Changing a nanobody's side chains against a GTPase

The target was a GTPase, or possibly one domain of it: MSPSLSRYLKDFSAEQAPPPPVIPTISFAEEPIFADIPAEPPVDVEAERREAYAEGQEAATLELGEKHRAELEAIEATHREELEALEAKYKVEMAEQIAEKLKAIAAALGDAVSVETAKALSPIMTEELIERAVADLATLVTVAILDGEAGPITVSGPRDLFDNLSEHLGEHAELLRHVEAEDVDLTVTIGESVLVTRMSAWADSLRKVLE

The starting binder was a nanobody (VHH) of 126 residues: QVQLVESGGGLVQAGDSLRLSCAASGRSLSGALLAWFRQAPGKEREFVAAIFWSDGSTYYADSVRGRFTISKDNAKNTVNLRMNSLKSEDTAIYYCAAIYPPPYLMVTGSSLYQYWGQGTQVTVSS

Folding the sequences together gives this model.
């Protein structure tokens, strides 16, 4: 998991969480006391003016308190929406990172298993590969000899492989001329035809798996 | 059995590049060795490059190694020869050929290949 994402969410949650007390600090105890209900009878212009002013002040205070409460509720709703959006974004980003890391782990594991398997099988496969390649080559050389290909047969390559080929050819091995080379493969030239073993191609394939 | 059709030949100047294509049909290419040969006027047909269809292993004649690239396209069943740094010596009819050899052998002798295309002319002027 990405540690920075965990920290990021933790920081946002601590900062973005609504405070446990939803405080309408707008609600002040200093605001006016309700005026008594009974109005003064007969006409006292000053008393009616004072009562009307007090009633107006009380109404304004109540209206302001309701507006502040509504504003706080709107702010809280906006913050809640922002937190939900952030959580959704974080979940998507984490899922994408997890998927990418799982792909990388699977690839690395597959490569490691392939390498260890190739190391364990390589000695056995190398011996079998050599025998099959030389046997196939010997078969084709024999066919060429029996079809009447004239002239010397030149075999270029390692001495060990040449000896192996000669063993397969038996009496026909007297037609061979060996030219030692530092190649992994044998190259046989009969007239215009050239036959080459594929041991180097398979060695390259094994090397790629081991690297 | 295997039908081979070459395309992409033409006239180019020395130093140019050209891409030949060989479309194969009629039989699965599994186990096939596909090759390009060429024949210049008055000369024997000579091996240019080959590719094994199964694993993509490639082989080149010394005269073209480093300049030519053989490749395959599994989806189109085609073999391509990209020829870079063309020389007048590369002027020839280029043939696509195929054989199903023993899996442990690559072969370059033209007489060993069973299936042949019609050829495409490549001319490189100085």
């Amino acid at each position: 998991m990405s540690p920075s994402l965990s920290r990021y969410l933790k920081d946002f949650s601590a900062e973005q969480a609504p405070p446990p007390p939803v405080i309408p600090t707008i609600s002040f105890a200093e605001e006016p006391i309700f005026a008594d209900i009974p109005a003064e009878p007969p006409v006292d212009v000053e008393a009616e003016r004072r009562e009307a002013y007090a009633e107006g002040q009380e109404a304004a205070t109540l209206e302001l308190g309701e507006k502040h409460r509504a504003e706080l509720e709107a702010i809280e709703a906006t913050h809640r929406e922002e937190l939900e959006a952030l959580e959704a974004k974080y979940k998507v980003e984490m899922a994408e990172q997890i998927a990418e890391k799982l792909k990388a782990i699977a690839a690395a594991l597959g490569d490691a298993v392939s390498v260890e398997t190739a190391k364990a099988l390589s000695p056995i496969m190398t011996e079998e590969l050599i025998e099959r390649a030389v046997a196939d080559l010997a078969t084709l050389v024999t066919v060429a000899i029996l079809d009447g290909e004239a002239g010397p047969i030149t075999v270029s390559g390692p001495r060990d492989l040449f000896d192996n080929l000669s063993e397969h050819l038996g009496e026909h091995a007297e037609l061979l001329r060996h030219v030692e080379a530092e190649d992994v493969d044998l190259t046989v030239t009969i007239g215009e035809s050239v036959l080459v073993t594929r041991m180097s191609a398979w060695a390259d394939s094994l090397r790629k798996v081991l690297e | 059995q295997v039908q081979l059709v070459e395309s992409g030949g033409g006239l180019v100047q020395a130093g140019d590049s050209l891409r030949l294509s060989c479309a194969a049909s009629g039989r699965s290419l599994s186990g096939a060795l596909l090759a390009w040969f060429r024949q210049a006027p008055g000369k024997e047909r000579e091996f240019v490059a080959a590719i094994f269809w199964s694993d993509g292993s490639t082989y080149y004649a010394d005269s073209v190694r480093g300049r030519f690239t053989i490749s395959k396209d599994n989806a189109k069943n085609t073999v391509n020869l990209r020829m870079n740094s063309l020389k007048s010596e590369d002027t020839a009819i280029y043939y696509c050929a195929a054989i199903y050899p023993p899996p442990y052998l690559m072969v370059t002798g033209s007489s060993l290949y069973q299936y042949w295309g019609q050829g495409t002319q490549v001319t490189v002027s100085s």

The modelled site on the target included a strand from S193 to T197, helical residues between L129 and D147 and between M199 and W202, and the loop residues G148, E149, E192 and R198. Numbering runs sequentially along each chain and follows no antibody scheme; CDR1, CDR2 and CDR3 are the binder's variable loops.

All structures and outcomes here were computed, and none was confirmed by experiment. Each trial altered the current lead, meaning the best design up to that point, and was compared with it.

Trial 1. In terms of predicted binding, F52→Y/Y59→Q/P103→N/S111→G made the binder inferior to the current lead, which was the starting design. In CDR2, the changes added a hydroxyl to one aromatic ring and replaced another ring with an amide. In CDR3, removing a proline and adding a glycine could have loosened the backbone. Neither design had a reliable placement on the target, however, so contacts could not explain the result. The changes were dropped.

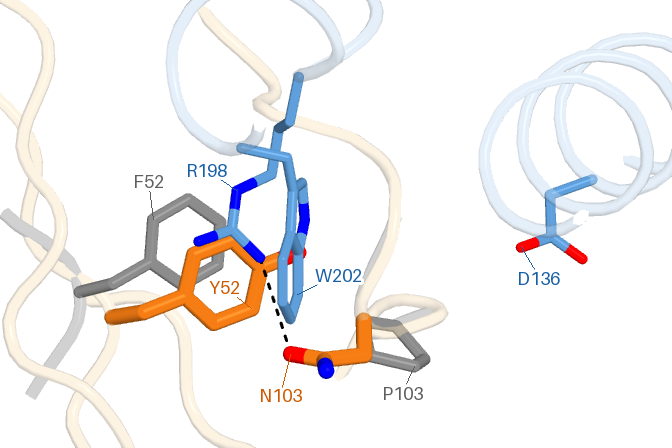
Binder changes P103→N and F52→Y with target D136, R198 and W202, showing old side chains in gray, new ones in orange and target residues in blue. The close-ups each come from a single predicted structure, whose polar contacts are dashed; only those that persist from model to model count as bonds in the text.

Trial 2. For L105→Q/V107→I/G109→L/S111→T, the prediction was weakened binding relative to the current lead. All of these lay in CDR3, where position 105 became polar and the others gained bulk. Again the binder could not be placed with confidence, leaving no contacts to account for the loss. The starting design remained the lead.

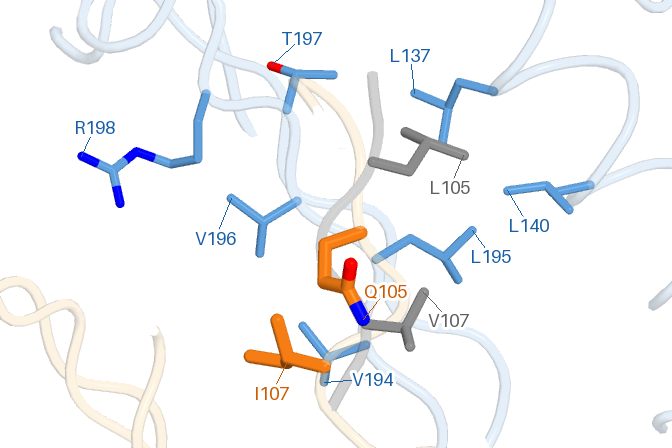
Binder changes L105→Q and V107→I with target L137, L140 and V194 through R198.

Trial 3. L33→R/F52→V/S57→E/G109→S was predicted to be an improvement. The binder now had a credible position on the target. In CDR2, V52 rested against target R198 and E57 formed a salt bridge with it, a pairing that suits arginine's hydrocarbon stem and positive tip. In CDR3, S109 supplied a hydrogen bond to target E149. Less favorably, R33 in CDR1 put a positive charge near target R198. No single change could take the credit, and the whole set was carried forward.

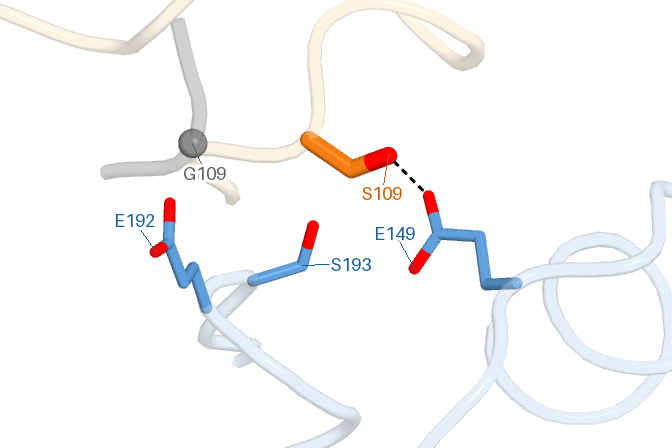
Binder change G109→S with target E149, E192 and S193.

Trial 4. As for S111→L, the binder ended up with better predicted binding than the current lead. The serine in CDR3 had made a hydrogen bond to target E149, whereas the leucine lay against target D147 and E149. Even acidic residues offer carbon atoms to pack against, and an exposed hydrogen bond is often worth little because water competes for it. Covering more surface probably outweighed the lost bond. L111 was kept.

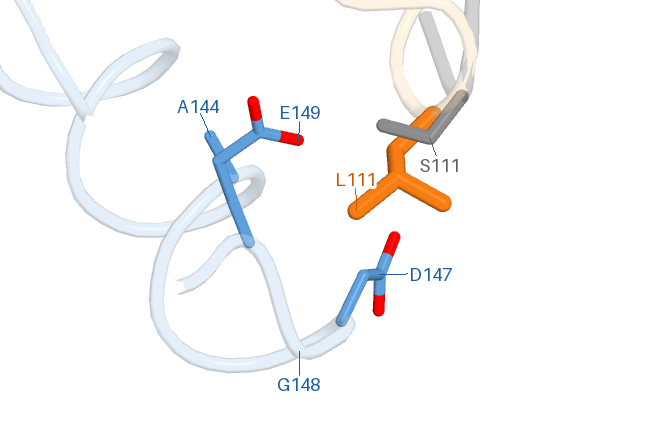
Binder change S111→L with target A144, D147, G148 and E149.

Trial 5. In the L105→I variant, the modelled bond with the target was stronger than in the current lead. This CDR3 leucine had touched target D136, L137, L140 and T197, where a helix runs beside the strand. Isoleucine retained all but D136, so the contacts alone did not explain the gain. The two side chains are equal in size, but isoleucine branches nearer the backbone and may have fitted this largely hydrophobic spot better. I105 joined the lead.

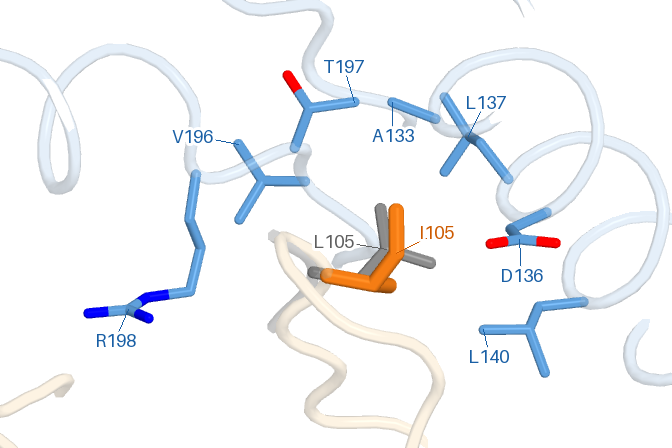
Binder change L105→I with target residues including D136, L137, L140 and T197.

Trial 6. In terms of expected binding, R33→G/Y104→F made the binder superior to the current lead. Glycine at CDR1 position 33 made no lasting contact, but it removed the positive charge beside target R198. In CDR3, Y104 had leaned on target W202; F104 reached target L129, R198 and A201 as well, while preserving the backbone hydrogen bond to R198. Binder Y59 also replaced M106 in packing against target V196.

Relief of repulsion and a better seated nonpolar ring were both plausible causes, and the trial could not separate them. Both changes were kept. In this new lead, binder I105 sat against target A133, D136 and L137.

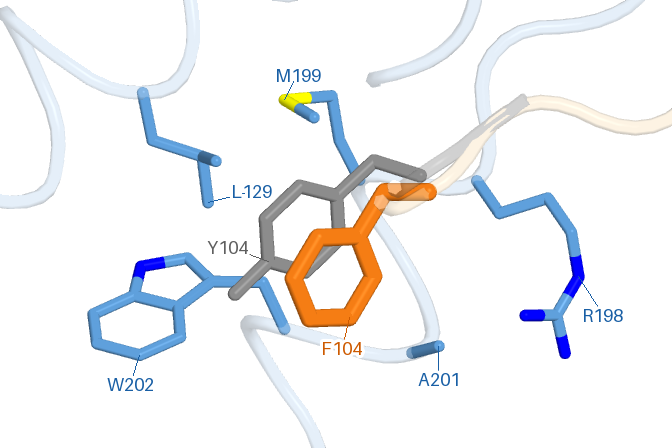
Binder change Y104→F with target L129, R198, M199, A201 and W202.

Trial 7. F104→Y/I105→L was a predicted setback. Both changes restored starting residues in CDR3. The tyrosine gained a hydrogen bond to target W202 but no longer packed against R198 or A201, and the leucine left target A133 while picking up L140 and T197. An added hydrogen bond was evidently no guarantee of a better fit, although the blame could not be divided from this pair alone. The lead kept F104 and I105.

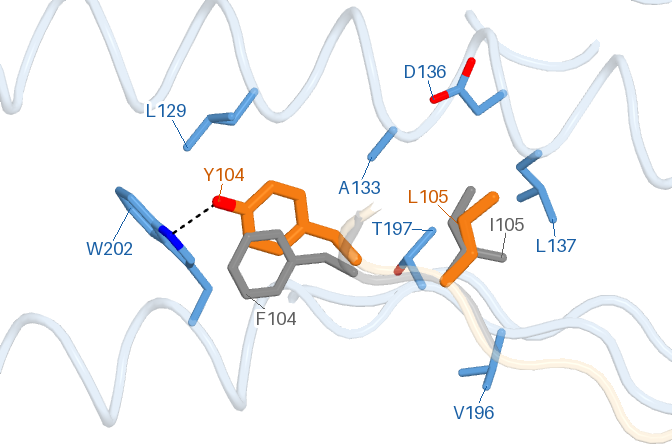
Binder changes F104→Y and I105→L with target residues including L129, A133, L137 and W202.

Trial 8. For V52→Q/P102→K, computed binding was greatly weakened relative to the current lead. Q52 in CDR2 still met target R198, and K102 in CDR3 met target D136 and L140 as proline had, without forming a salt bridge. The differences lay elsewhere: binder F104 lost its packing with target R198 and gained R132 and A133, binder Y59 lost target V196, and binder L111 lost target D147. Proline's rigidity may have helped set the shape of CDR3, but the polar residue at 52 could also have mattered. Neither change was retained.

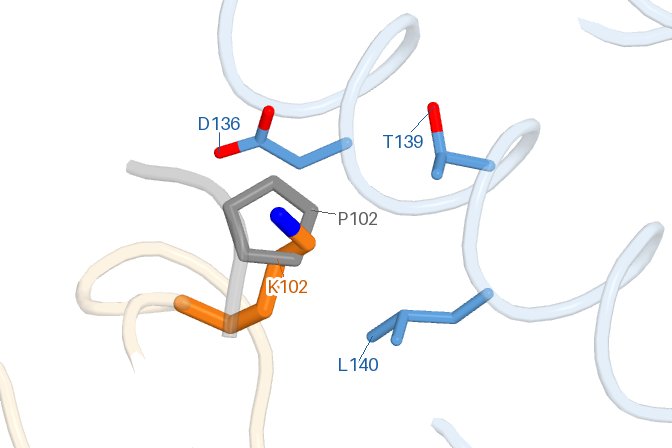
Binder change P102→K with target D136, T139 and L140, with the old binder laid onto the new pose.

Trial 9. With Y59→K/I105→L/S109→G/L111→I, the binder ended up binding far worse in the prediction. In CDR2, K59 only grazed target V196, where the tyrosine had rested. In CDR3, G109 gave up the hydrogen bond to target E149, I111 kept E149 but lost D147 and G148, and L105 again traded target A133 for L140 and T197. The interface thinned in several places at once, so the cost may have been cumulative. The lead was unchanged.

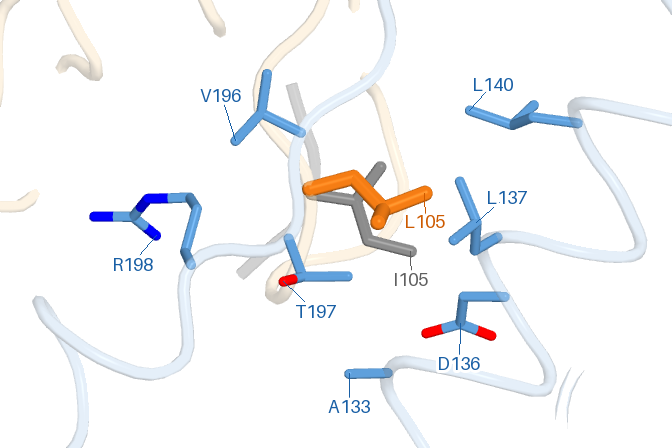
Binder change I105→L with target residues including A133, D136, L137, L140 and T197.

Trial 10. In the V52→F/F104→Y/V107→T/L111→R variant, the predicted hold on the target was much weaker than in the current lead. Some new contacts looked attractive: binder R111 formed a salt bridge with target E149 and a hydrogen bond to the D147 backbone, and binder T107 bonded to the backbone of target V194. However, while the bulkier F52 stayed against target R198, the ring at 104 moved from target L129, R198 and A201 toward R132, A133 and D136. Binder L112 also lost target L195. Polar groups must shed water to pair up, and these probably could not repay the disturbed packing. The set was discarded.

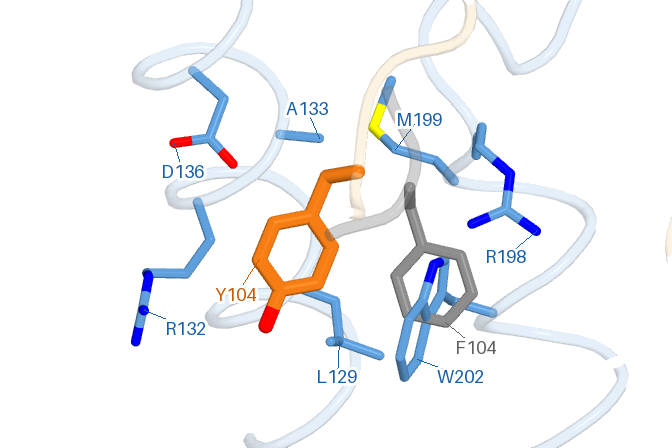
Binder change F104→Y with target residues including L129, R132, A133, D136 and W202.

Trial 11. In terms of modelled binding, I105→L alone made the binder inferior to the current lead. Leucine kept target D136 and L137 but exchanged A133 for T197, and the neighboring binder residue F104 stopped packing against target R198. This agreed with trial 5 and suggested that the branching at 105 also influenced how the adjacent ring sat. It also meant that leucine could have accounted for the setback in trial 7 without any help from tyrosine. I105 stayed.

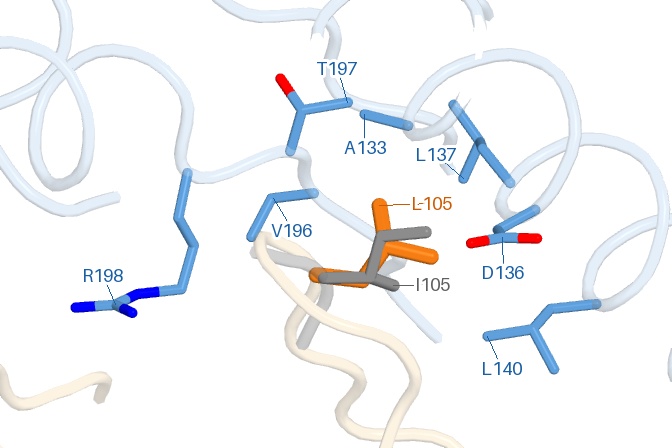
Binder change I105→L with target residues including A133, D136, L137, T197 and R198.

Trial 12. For D55→T, the prediction was sharply weakened binding relative to the current lead. This CDR2 aspartate, present from the start, had formed a salt bridge with target R198. The neutral threonine found no stable partner, and binder F104 lost its packing against the same arginine. Because the change came alone, it was good evidence that D55 mattered even with E57 nearby, perhaps by holding the arginine in position for other contacts. D55 was retained.

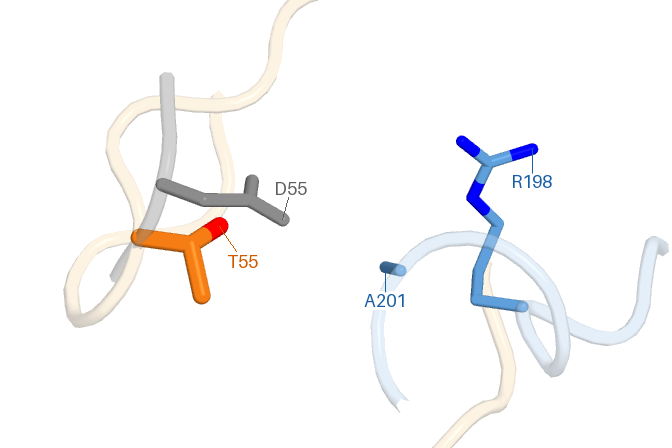
Binder change D55→T with target R198 and A201.

Trial 13. I105→V/S109→Y was predicted to be a large setback. The shorter V105 touched target D136, L137 and L140 but not A133. Y109 still hydrogen bonded to target E149 and added contact with A144 and S193, yet binder L111 lost target E149 and binder L112 lost target L195. The large ring may have displaced its CDR3 neighbors, or valine may have filled its space too poorly. Both changes were dropped.

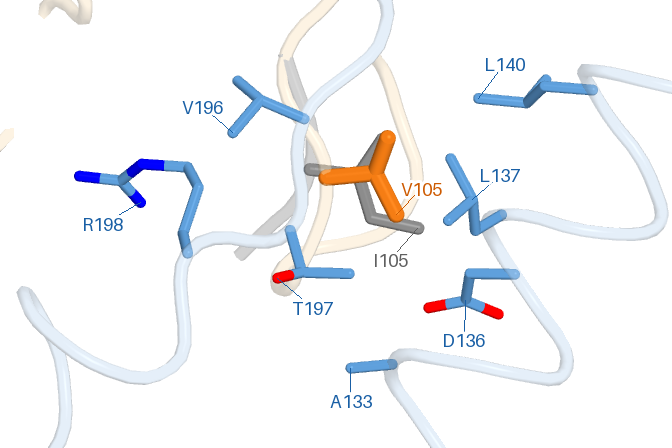
Binder change I105→V with target residues including A133, D136, L137 and L140.

Trial 14. As for E57→S/F104→Y, the binder ended up with far worse expected binding. Serine reduced the CDR2 salt bridge with target R198 to a hydrogen bond. Tyrosine kept most of the ring's contacts but lost target A201, and binder I105 slipped off target A133. A cost for removing negative charge near the arginine would be consistent with trial 12, although the tyrosine's share was unknown. The lead kept E57 and F104.

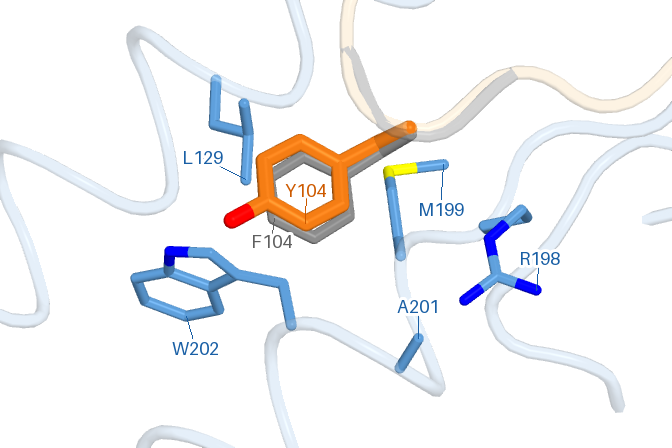
Binder change F104→Y with target L129, R198, M199, A201 and W202.

Trial 15. In the V52→F/E57→S/F104→Y/I105→L variant, the computed bond with the target was far weaker than in the current lead. These returns to the starting sequence altered both the CDR2 residues around target R198 and the CDR3 residues against the target's helices. The variant could no longer be placed reliably, so there were no new contacts to interpret. G33, S109 and L111 were apparently not enough to define the binding position without the other changes. The lead stood.

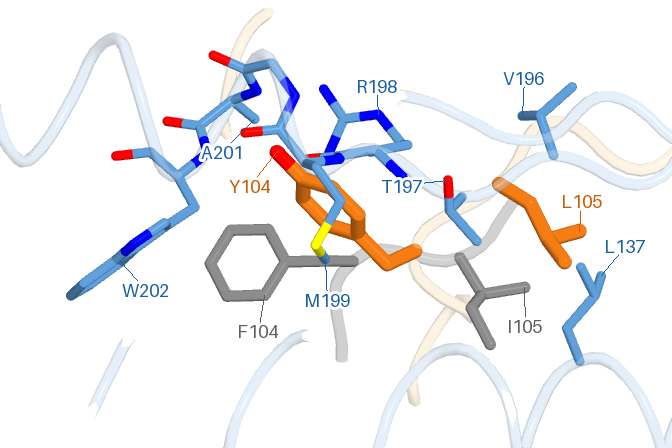
Binder changes F104→Y and I105→L with target L137 and V196 through W202, with the variant laid onto the earlier design's pose.

Trial 16. In terms of predicted binding, T108→Y made the binder far inferior to the current lead. This CDR3 threonine had held the backbone of target V194 through both its own backbone and its side chain. Tyrosine kept the backbone pairing and lay against target V194 and V196, but the side-chain hydrogen bond disappeared. Binder Y59, F104 and I105 each lost some packing, and binder E44 came near the similarly charged target E192. Threonine's short reach probably suited the edge of the strand, where a large ring forced a rearrangement. T108 stayed.

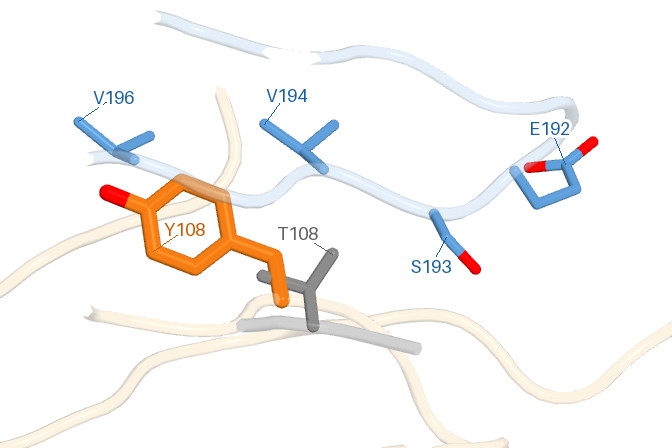
Binder change T108→Y with target E192, S193, V194 and V196.

Trial 17. F104→Q was a major predicted setback. Glutamine preserved the backbone hydrogen bond to target R198, but it packed only against A133, whereas phenylalanine had nestled among target L129, R198, A201 and W202. With the backbone bond intact and no other change made, the loss pointed to the side chain. A flexible polar amide was presumably a poor substitute for a ring on this mostly nonpolar patch. F104 was retained.

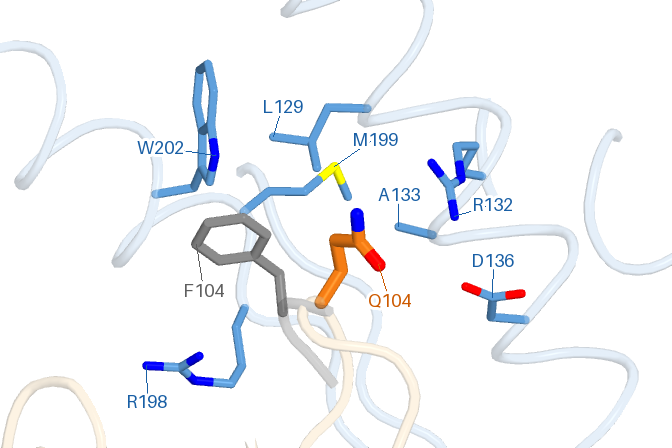
Binder change F104→Q with target residues including L129, A133, R198 and W202.

Trial 18. With S109→D, the binder ended up with much poorer modelled binding than the current lead. Serine had hydrogen bonded to target E149; aspartate put a negative charge beside it and rested against target S193 instead. Binder I105 also lost target A133, and binder L112 lost target L195. Exchanging a hydrogen bond donor for a repelling charge was the likely cause, with effects spreading along CDR3. The change was not kept.

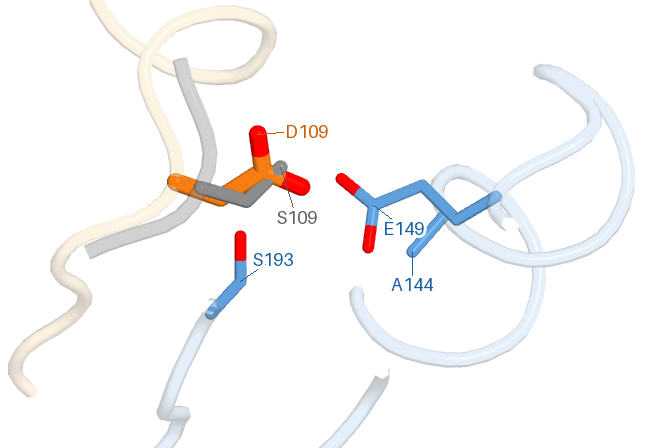
Binder change S109→D with target A144, E149 and S193.

The best design overall came from trial 6. It differed from the start by L33→G/F52→V/S57→E/Y104→F/L105→I/G109→S/S111→L, had a confidently modelled interface, and was predicted to bind far better than the starting design.

Its sequence was: QVQLVESGGGLVQAGDSLRLSCAASGRSLSGAGLAWFRQAPGKEREFVAAIVWSDGETYYADSVRGRFTISKDNAKNTVNLRMNSLKSEDTAIYYCAAIYPPPFIMVTSSLLYQYWGQGTQVTVSS

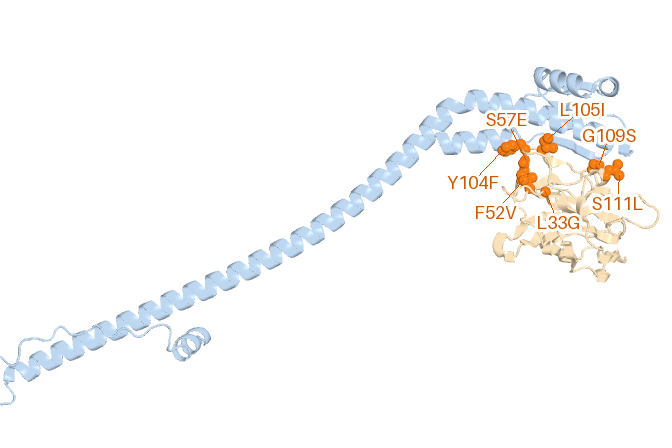
The whole final complex, with the target in pale blue, the binder in pale orange and the side chains that differ from the start as orange spheres.

The predictions favored a binder that surrounded target R198 with complementary chemistry from CDR2: acidic side chains at 55 and 57, with a compact valine at 52. Only D55 was tested alone, so the evidence for the other two was less direct. In CDR3, the backbones of binder F104, M106 and T108 paired with target R198, V196 and V194, and the small hydroxyl-bearing side chain at 108 reinforced that pairing. Binder Y59, V107 and L112 covered the strand's hydrophobic side chains, while P102 lay against the adjacent helix.

Around that backbone pairing, the predictions favored a nonpolar aromatic ring at binder position 104 for the patch by target L129 and W202, isoleucine at 105 against the helix, a small hydrogen bond donor at 109 for target E149, and leucine at 111 over target D147 to E149. They disfavored removing acidic partners from target R198, placing an acid beside target E149, putting a bulky ring at 108 or a polar amide at 104, and adding polar contacts at the expense of existing packing. Less certainly, they also favored keeping positive charge at binder position 33 away from target R198.